# Shaping a nanobody against an archaeal riboflavin kinase

A tryptophan, with its broad aromatic ring, sat on a strand at the heart of this binding site. Around it lay other aromatic side chains and several acidic ones. The target was riboflavin kinase from Desulfurococcaceae, possibly just one domain of it, and the binder was a 114-residue nanobody.

Target sequence: MYLVLRGEVVEGFGVGAKYVTMPSYNILLTELLDGVPYPGTLNIRINSTYEELVKNCTPSNIKSIVVGGEERGGFYYWFGEILGKENLWVLVTRPHLSKHEPDIIEVLAEENLREKLSLRNGSEITLKIYCGELTSSRK

Starting nanobody: QVQLVESGGGLVQAEGSLRLSCLVSGDVFSEALLGWYRQAPGKQREFVARISSDGNTKYADSVRGRFTISKDNSKKTLYLQMGSLQPEDTAVYYCRLTYASIYWGQGTQVTVSS

Predicted complex (target, then binder):
Amino acid sequence: MYLVLRGEVVEGFGVGAKYVTMPSYNILLTELLDGVPYPGTLNIRINSTYEELVKNCTPSNIKSIVVGGEERGGFYYWFGEILGKENLWVLVTRPHLSKHEPDIIEVLAEENLREKLSLRNGSEITLKIYCGELTSSRK
Amino acid sequence: QVQLVESGGGLVQAEGSLRLSCLVSGDVFSEALLGWYRQAPGKQREFVARISSDGNTKYADSVRGRFTISKDNSKKTLYLQMGSLQPEDTAVYYCRLTYASIYWGQGTQVTVSS
Repeated sequence: MYLVLRGEVVEGFGVGAKYVTMPSYNILLTELLDGVPYPGTLNIRINSTYEELVKNCTPSNIKSIVVGGEERGGFYYWFGEILGKENLWVLVTRPHLSKHEPDIIEVLAEENLREKLSLRNGSEITLKIYCGELTSSRK
Repeated sequence: QVQLVESGGGLVQAEGSLRLSCLVSGDVFSEALLGWYRQAPGKQREFVARISSDGNTKYADSVRGRFTISKDNSKKTLYLQMGSLQPEDTAVYYCRLTYASIYWGQGTQVTVSS
């Protein structure tokens, strides 16, 4: 099962690059992406909330991660593709402790997506995200 | 449920060829990211090749031009055509499927003798 959603590229300062480059997160994200992530995320405003996205398309859930012996916040993630002339394999994330508005999700990849796709704030993208199997956990 | 079964490994002379297959159970094959990895004795598992749902491919530099990844959606089978094999290609080869989760096969041994 998959979900297709449209989103608008928004200002992407700060927090994404920081957590992508932290050693424990970077190792995990590298394994998930099958490659070293570009040190930054593409911030996307969607027409709903991340809570509705989680409800309608079951993510993988990293509850926490240990950094230097301390437990740190985890994140939801989905494997997906940015749809276009060529589809680009990406990781879509929502950190549990994110301070972004609920309609913001973060997309990361091996490449600088803004440069590769010539994106700027206000650009529209189309995402295809892959949904986990529904057990009893979503209810 | 997703299960991956590799086959086609074996012993081959240098400069020879092999074709690996990975049969995938489950309905997600055509949508998934599919790939081959290998692990030589005493080394970390390394990326070899991948193919996306729309057919785009990526190769490790060490195999580009010699290996070809392909798939057959109707047979739910991923392939790796390996040509111009060298002793340094000796490894256990694993198929991998990525969709909502990551799935690995059991591996198939490829041994290239000089």

Every structure and binding effect here was computed, and none was measured. Numbering runs sequentially along each chain, without an antibody scheme. Each mutant was compared with the baseline, the best design up to that point.

## 1. Position 56

We began in the binder's CDR2 with N to H at position 56. The asparagine only grazed the target's loop residues E86 and N87. The mutant came out level in the prediction, so the baseline stood. Histidine rested against E86 and hydrogen-bonded to it, for no evident benefit.

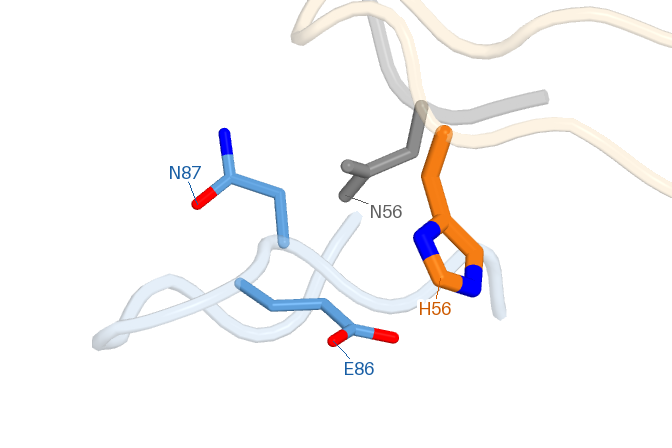
N to H at position 56 beside target E86 and N87, with the old side chain gray, the new one orange and the target's residues blue. Only one of the repeated predictions is pictured each time, with dashes for its possible hydrogen bonds; a bond that most other predictions lack is treated as absent in the text.

## 2. Position 96

In CDR3 came R to H at position 96. The arginine lay against target D34 and hydrogen-bonded to the backbone of target E31. This mutant came out far behind in the prediction, with no reliable binding geometry. Histidine is shorter and mostly neutral, so it probably suited this acidic patch poorly.

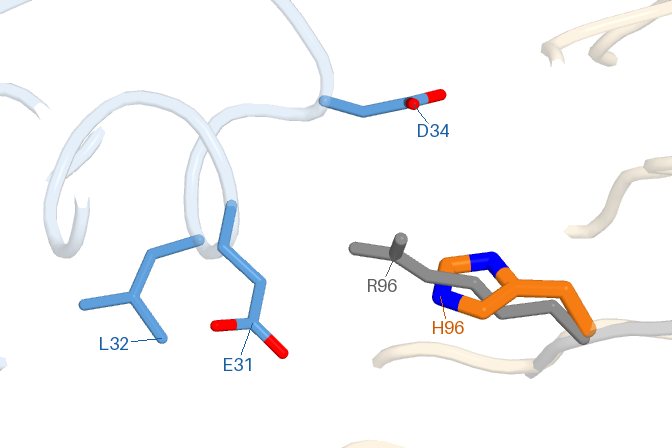
R to H at position 96, overlaid on the baseline's pose, with target E31, L32 and D34.

## 3. Position 56

Next was N to D at position 56, where asparagine brushed target E86 and N87. The prediction put it behind, and its placement on the target was uncertain. A negative charge so near E86 may have been repelled.

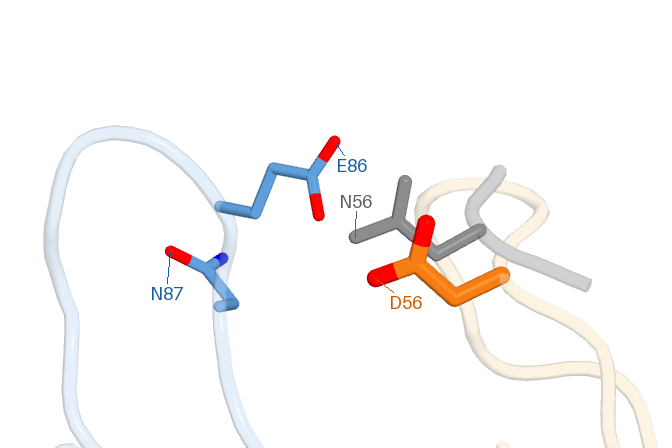
N to D at position 56, with target E86 and N87.

## 4. Positions 52 and 99

This mutant paired S to L at position 52 with Y to N at position 99. The serine, in CDR2, had no consistent contact. The tyrosine, in CDR3, leaned on target Y130 and hydrogen-bonded to the backbone of target M1.

The pair came out ahead in the prediction and became the baseline. Binder L52 now nestled against target N87, L88 and W89, while binder N99 kept the Y130 contact without the M1 bond. Binder A100 reached target C131, and binder D54 sat close to the similarly charged target E81. Leucine plausibly supplied missing hydrophobic contact, but neither mutation was tested alone.

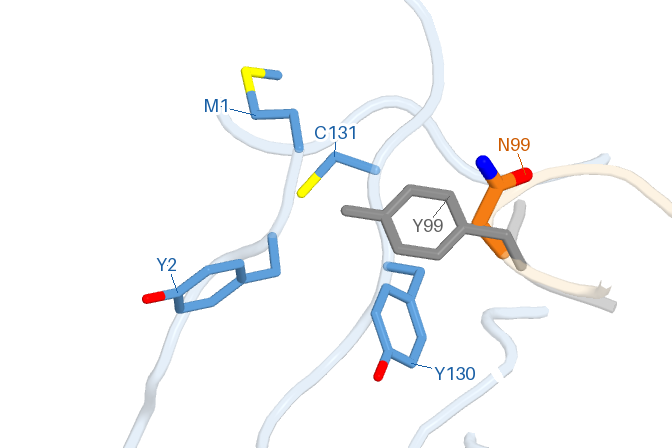
Y to N at position 99, with target M1, Y2, Y130 and C131.

## 5. Positions 54 and 99

Here D to L at position 54 accompanied N to Y at position 99. The CDR2 aspartate, near target E81, touched target N87 and hydrogen-bonded to its backbone; the asparagine touched target Y130. In the prediction the mutant came out far behind, lacking a dependable pose. Leucine's side chain cannot hydrogen-bond, which may have mattered, but the returning tyrosine could also have been responsible.

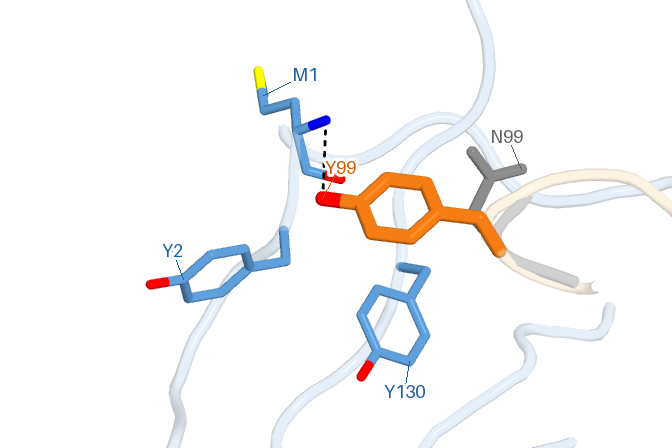
N to Y at position 99, with target M1, Y2 and Y130.

## 6. Position 33

In CDR1 came L to Y at position 33, where leucine lay against target W89. Tyrosine came out ahead in the prediction and was carried forward. It too met W89, and its broad ring probably complemented the tryptophan better. Elsewhere, binder E31 gained a backbone hydrogen bond to target Y130, while binder R50 lost its salt bridge to target E110.

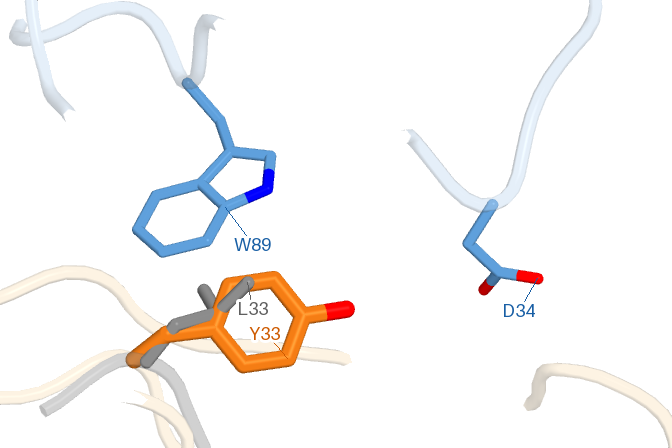
L to Y at position 33, with target D34 and W89.

## 7. Position 54

Then came D to S at position 54, replacing the aspartate that sat near target E81 and bonded to the backbone of target N87. The prediction placed this mutant far behind. Serine still touched N87, but without that bond. Binder S53 and N56 also lost their hydrogen bonds to E81 and N87, respectively, although N56 gained one to target E86. Aspartate seemed to organize this loop, a service worth more than relief from charge repulsion.

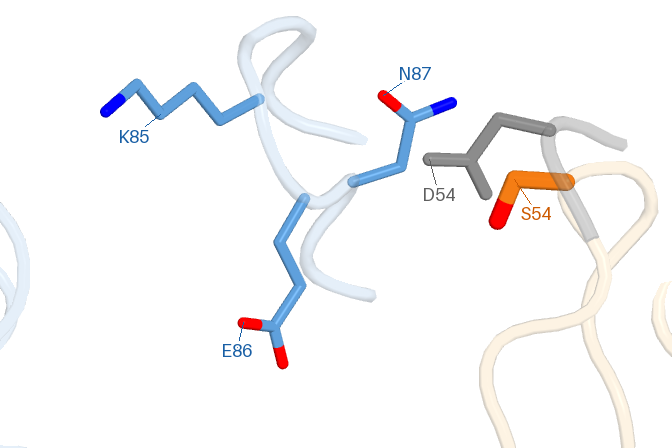
D to S at position 54, with target K85, E86 and N87.

## 8. Position 52

With L to Y at position 52, a ring replaced the leucine lying against target N87, L88 and W89. It came out far behind in the prediction, and no convincing complex emerged. Tyrosine may have been too bulky for the space.

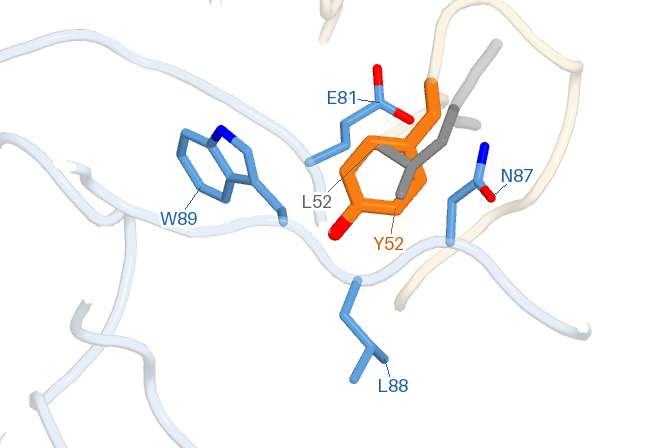
L to Y at position 52, with target E81, N87, L88 and W89.

## 9. Positions 31 and 56

This mutant combined E to F at position 31 with N to Y at position 56. The CDR1 glutamate touched target Y2, formed a salt bridge with target K128 and made a backbone hydrogen bond to target Y130. The asparagine by now bonded to the backbone of target N87.

The combination came out far behind in the prediction, without a trustworthy pose. Losing the salt bridge was one plausible cause, but either ring might have crowded the interface.

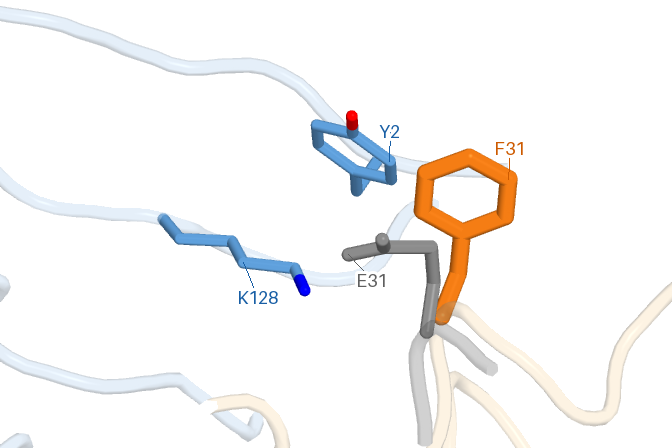
E to F at position 31, overlaid on the baseline's pose, with target Y2 and K128.

## 10. Positions 33 and 99

Next, Y to F at position 33 joined N to Y at position 99. The old residues touched target W89 and Y130, respectively. Together the mutations came out far behind in the prediction.

Binder F33 contacted target E81, W89 and Y130, and binder Y99 regained its bond to the backbone of target M1. Binder R50 and R96 gained salt bridges, while binder E31, N56 and A100 lost contacts. These mixed changes did not explain so large a drop, which could have come from either mutation.

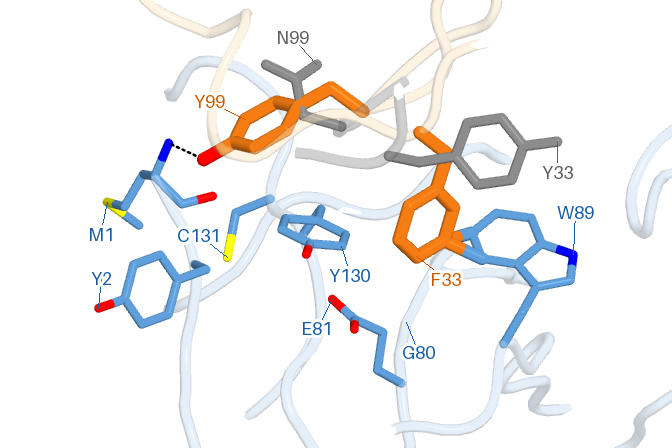
Y to F at position 33 and N to Y at position 99, with target residues including M1, E81, W89 and Y130.

## 11. Position 54

The mutation here was D to T at position 54, again replacing the aspartate bonded to the backbone of target N87. Threonine came out far behind in the prediction. Like serine, it touched N87 without that bond, and the hydrogen bonds from binder S53 and N56 to target E81 and N87 disappeared. Binder R96 gained a salt bridge to target D34, but a hydroxyl apparently could not hold CDR2 as the carboxylate had.

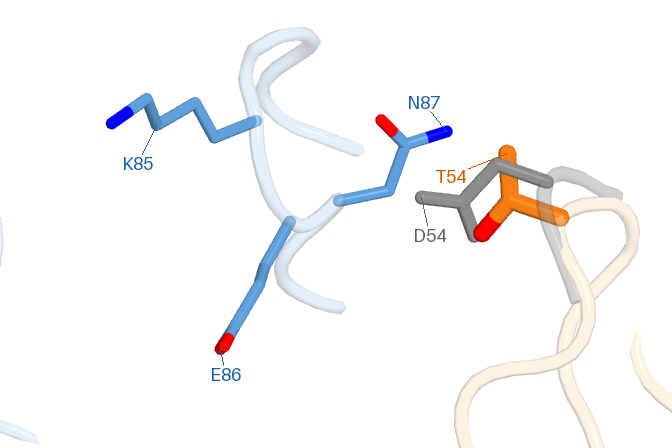
D to T at position 54, with target K85, E86 and N87.

## 12. Positions 99 and 100

In CDR3, N to D at position 99 came with A to V at position 100. Both old residues touched target Y130, and the alanine also met target C131. The prediction left this mutant behind the baseline. Binder D99 stayed on Y130, while binder V100 contacted C131 and target G132 but not Y130. The added charge or the added bulk may have been unfavorable.

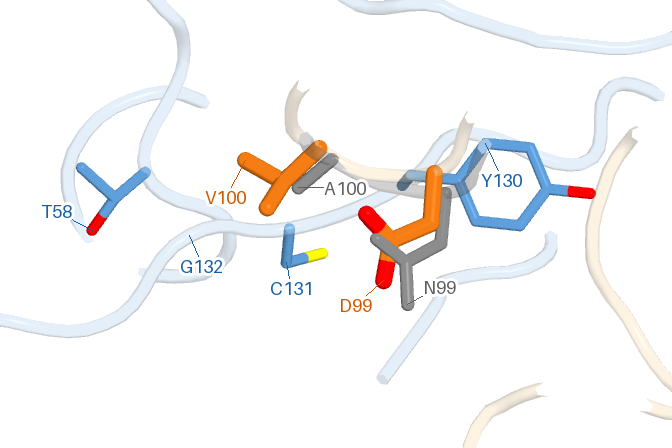
N to D at position 99 and A to V at position 100, with target T58, Y130, C131 and G132.

## 13. Position 102

Further along CDR3 came I to F at position 102, where isoleucine rested on target F79. This mutant came out ahead in the prediction and took over as baseline. Phenylalanine reached both F79 and the target's helical L32, probably covering that hydrophobic patch more fully. Binder R96 gained a salt bridge to target D34, and binder K58 gained contacts with D34 and target E110, although binder E31, L52 and N56 lost contacts.

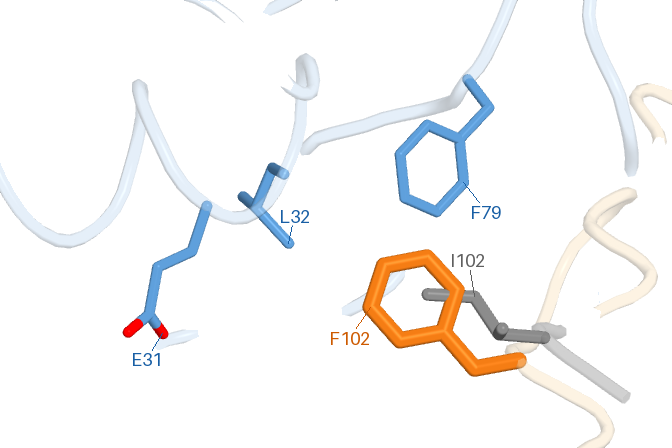
I to F at position 102, with target E31, L32 and F79.

## 14. Positions 99 and 102

This mutant carried N to R at position 99 and F to P at position 102. The asparagine touched target Y130; the phenylalanine covered target L32 and F79. The pair came out far behind in the prediction. Arginine still met Y130, but proline made no lasting contact, and binder F47 and K58 lost their hold on target D34. Uncovering the hydrophobic patch was a likely cause, though arginine may have contributed.

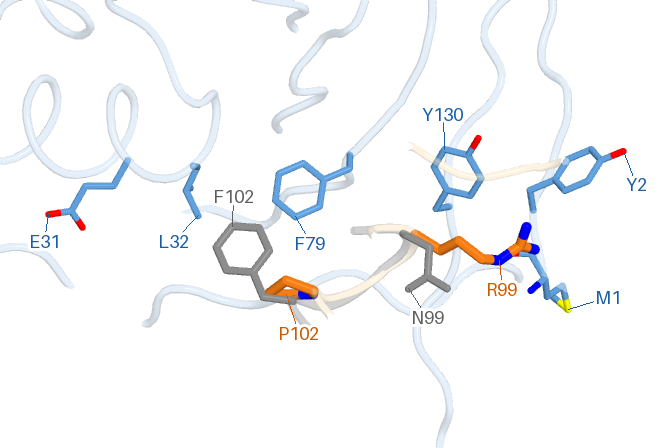
N to R at position 99 and F to P at position 102, with target residues including L32, F79 and Y130.

## 15. Position 33

Next was Y to S at position 33. In this baseline, the tyrosine lay against target W89 and also hydrogen-bonded to target D34. Serine came out behind in the prediction. It touched W89 and target Y130 but missed D34, whose salt bridge passed from binder R96 to binder R50. So small a side chain probably could not replace the ring's surface or the hydroxyl's reach.

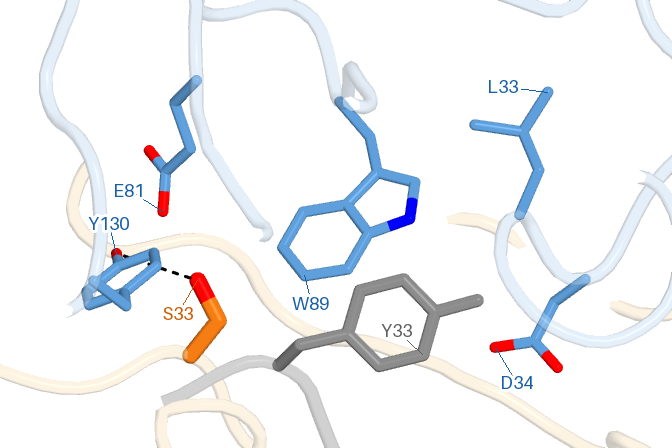
Y to S at position 33, with target L33, D34, E81, W89 and Y130.

## 16. Position 56

Back in CDR2 came N to S at position 56, where asparagine once more only skimmed target E86 and N87. The prediction had the two about even, and the baseline stayed. Serine made similarly faint contact, suggesting that this position contributed little.

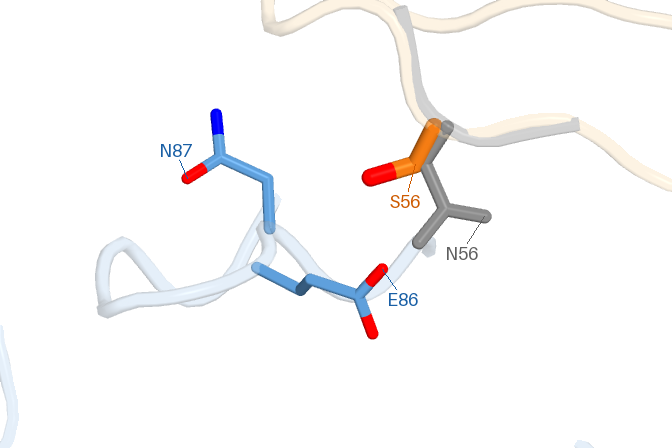
N to S at position 56, with target E86 and N87.

## What this target wanted

The best design was mutant 13, carrying Y33, L52, N99 and F102. It came out far ahead of the start in the prediction, with a confidently modelled interface.

Final nanobody: QVQLVESGGGLVQAEGSLRLSCLVSGDVFSEAYLGWYRQAPGKQREFVARILSDGNTKYADSVRGRFTISKDNSKKTLYLQMGSLQPEDTAVYYCRLTNASFYWGQGTQVTVSS

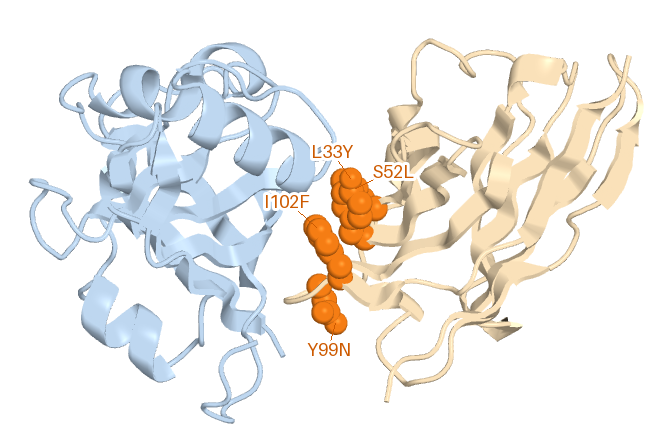
The final complex, with the target pale blue, the binder pale orange and the side chains that differ from the start as orange spheres.

The predictions favored hydrophobic cover of the right size: binder Y33 and L52 on target W89, binder F102 on target L32 and F79, and binder T98 touching both F79 and W89. Binder N99 and A100 sat against target Y130, although their individual contributions were never isolated.

Around that core, the predictions favored specific polar partners. Binder R96 paired with target D34, which binder Y33, Y37, F47 and K58 also contacted, and binder D54 held the backbone of target N87. Salt bridges joined binder E31 to target K128 and binder K58 to target E110, though neither was tested alone.

In the binder, the predictions argued against serine at 33, tyrosine at 52, serine or threonine at 54, and histidine at 96. Position 56 tolerated histidine or serine but disfavored aspartate. Replacing E31, restoring Y99 and putting proline at 102 all accompanied large predicted losses, but only in paired mutations, so those warnings remained tentative.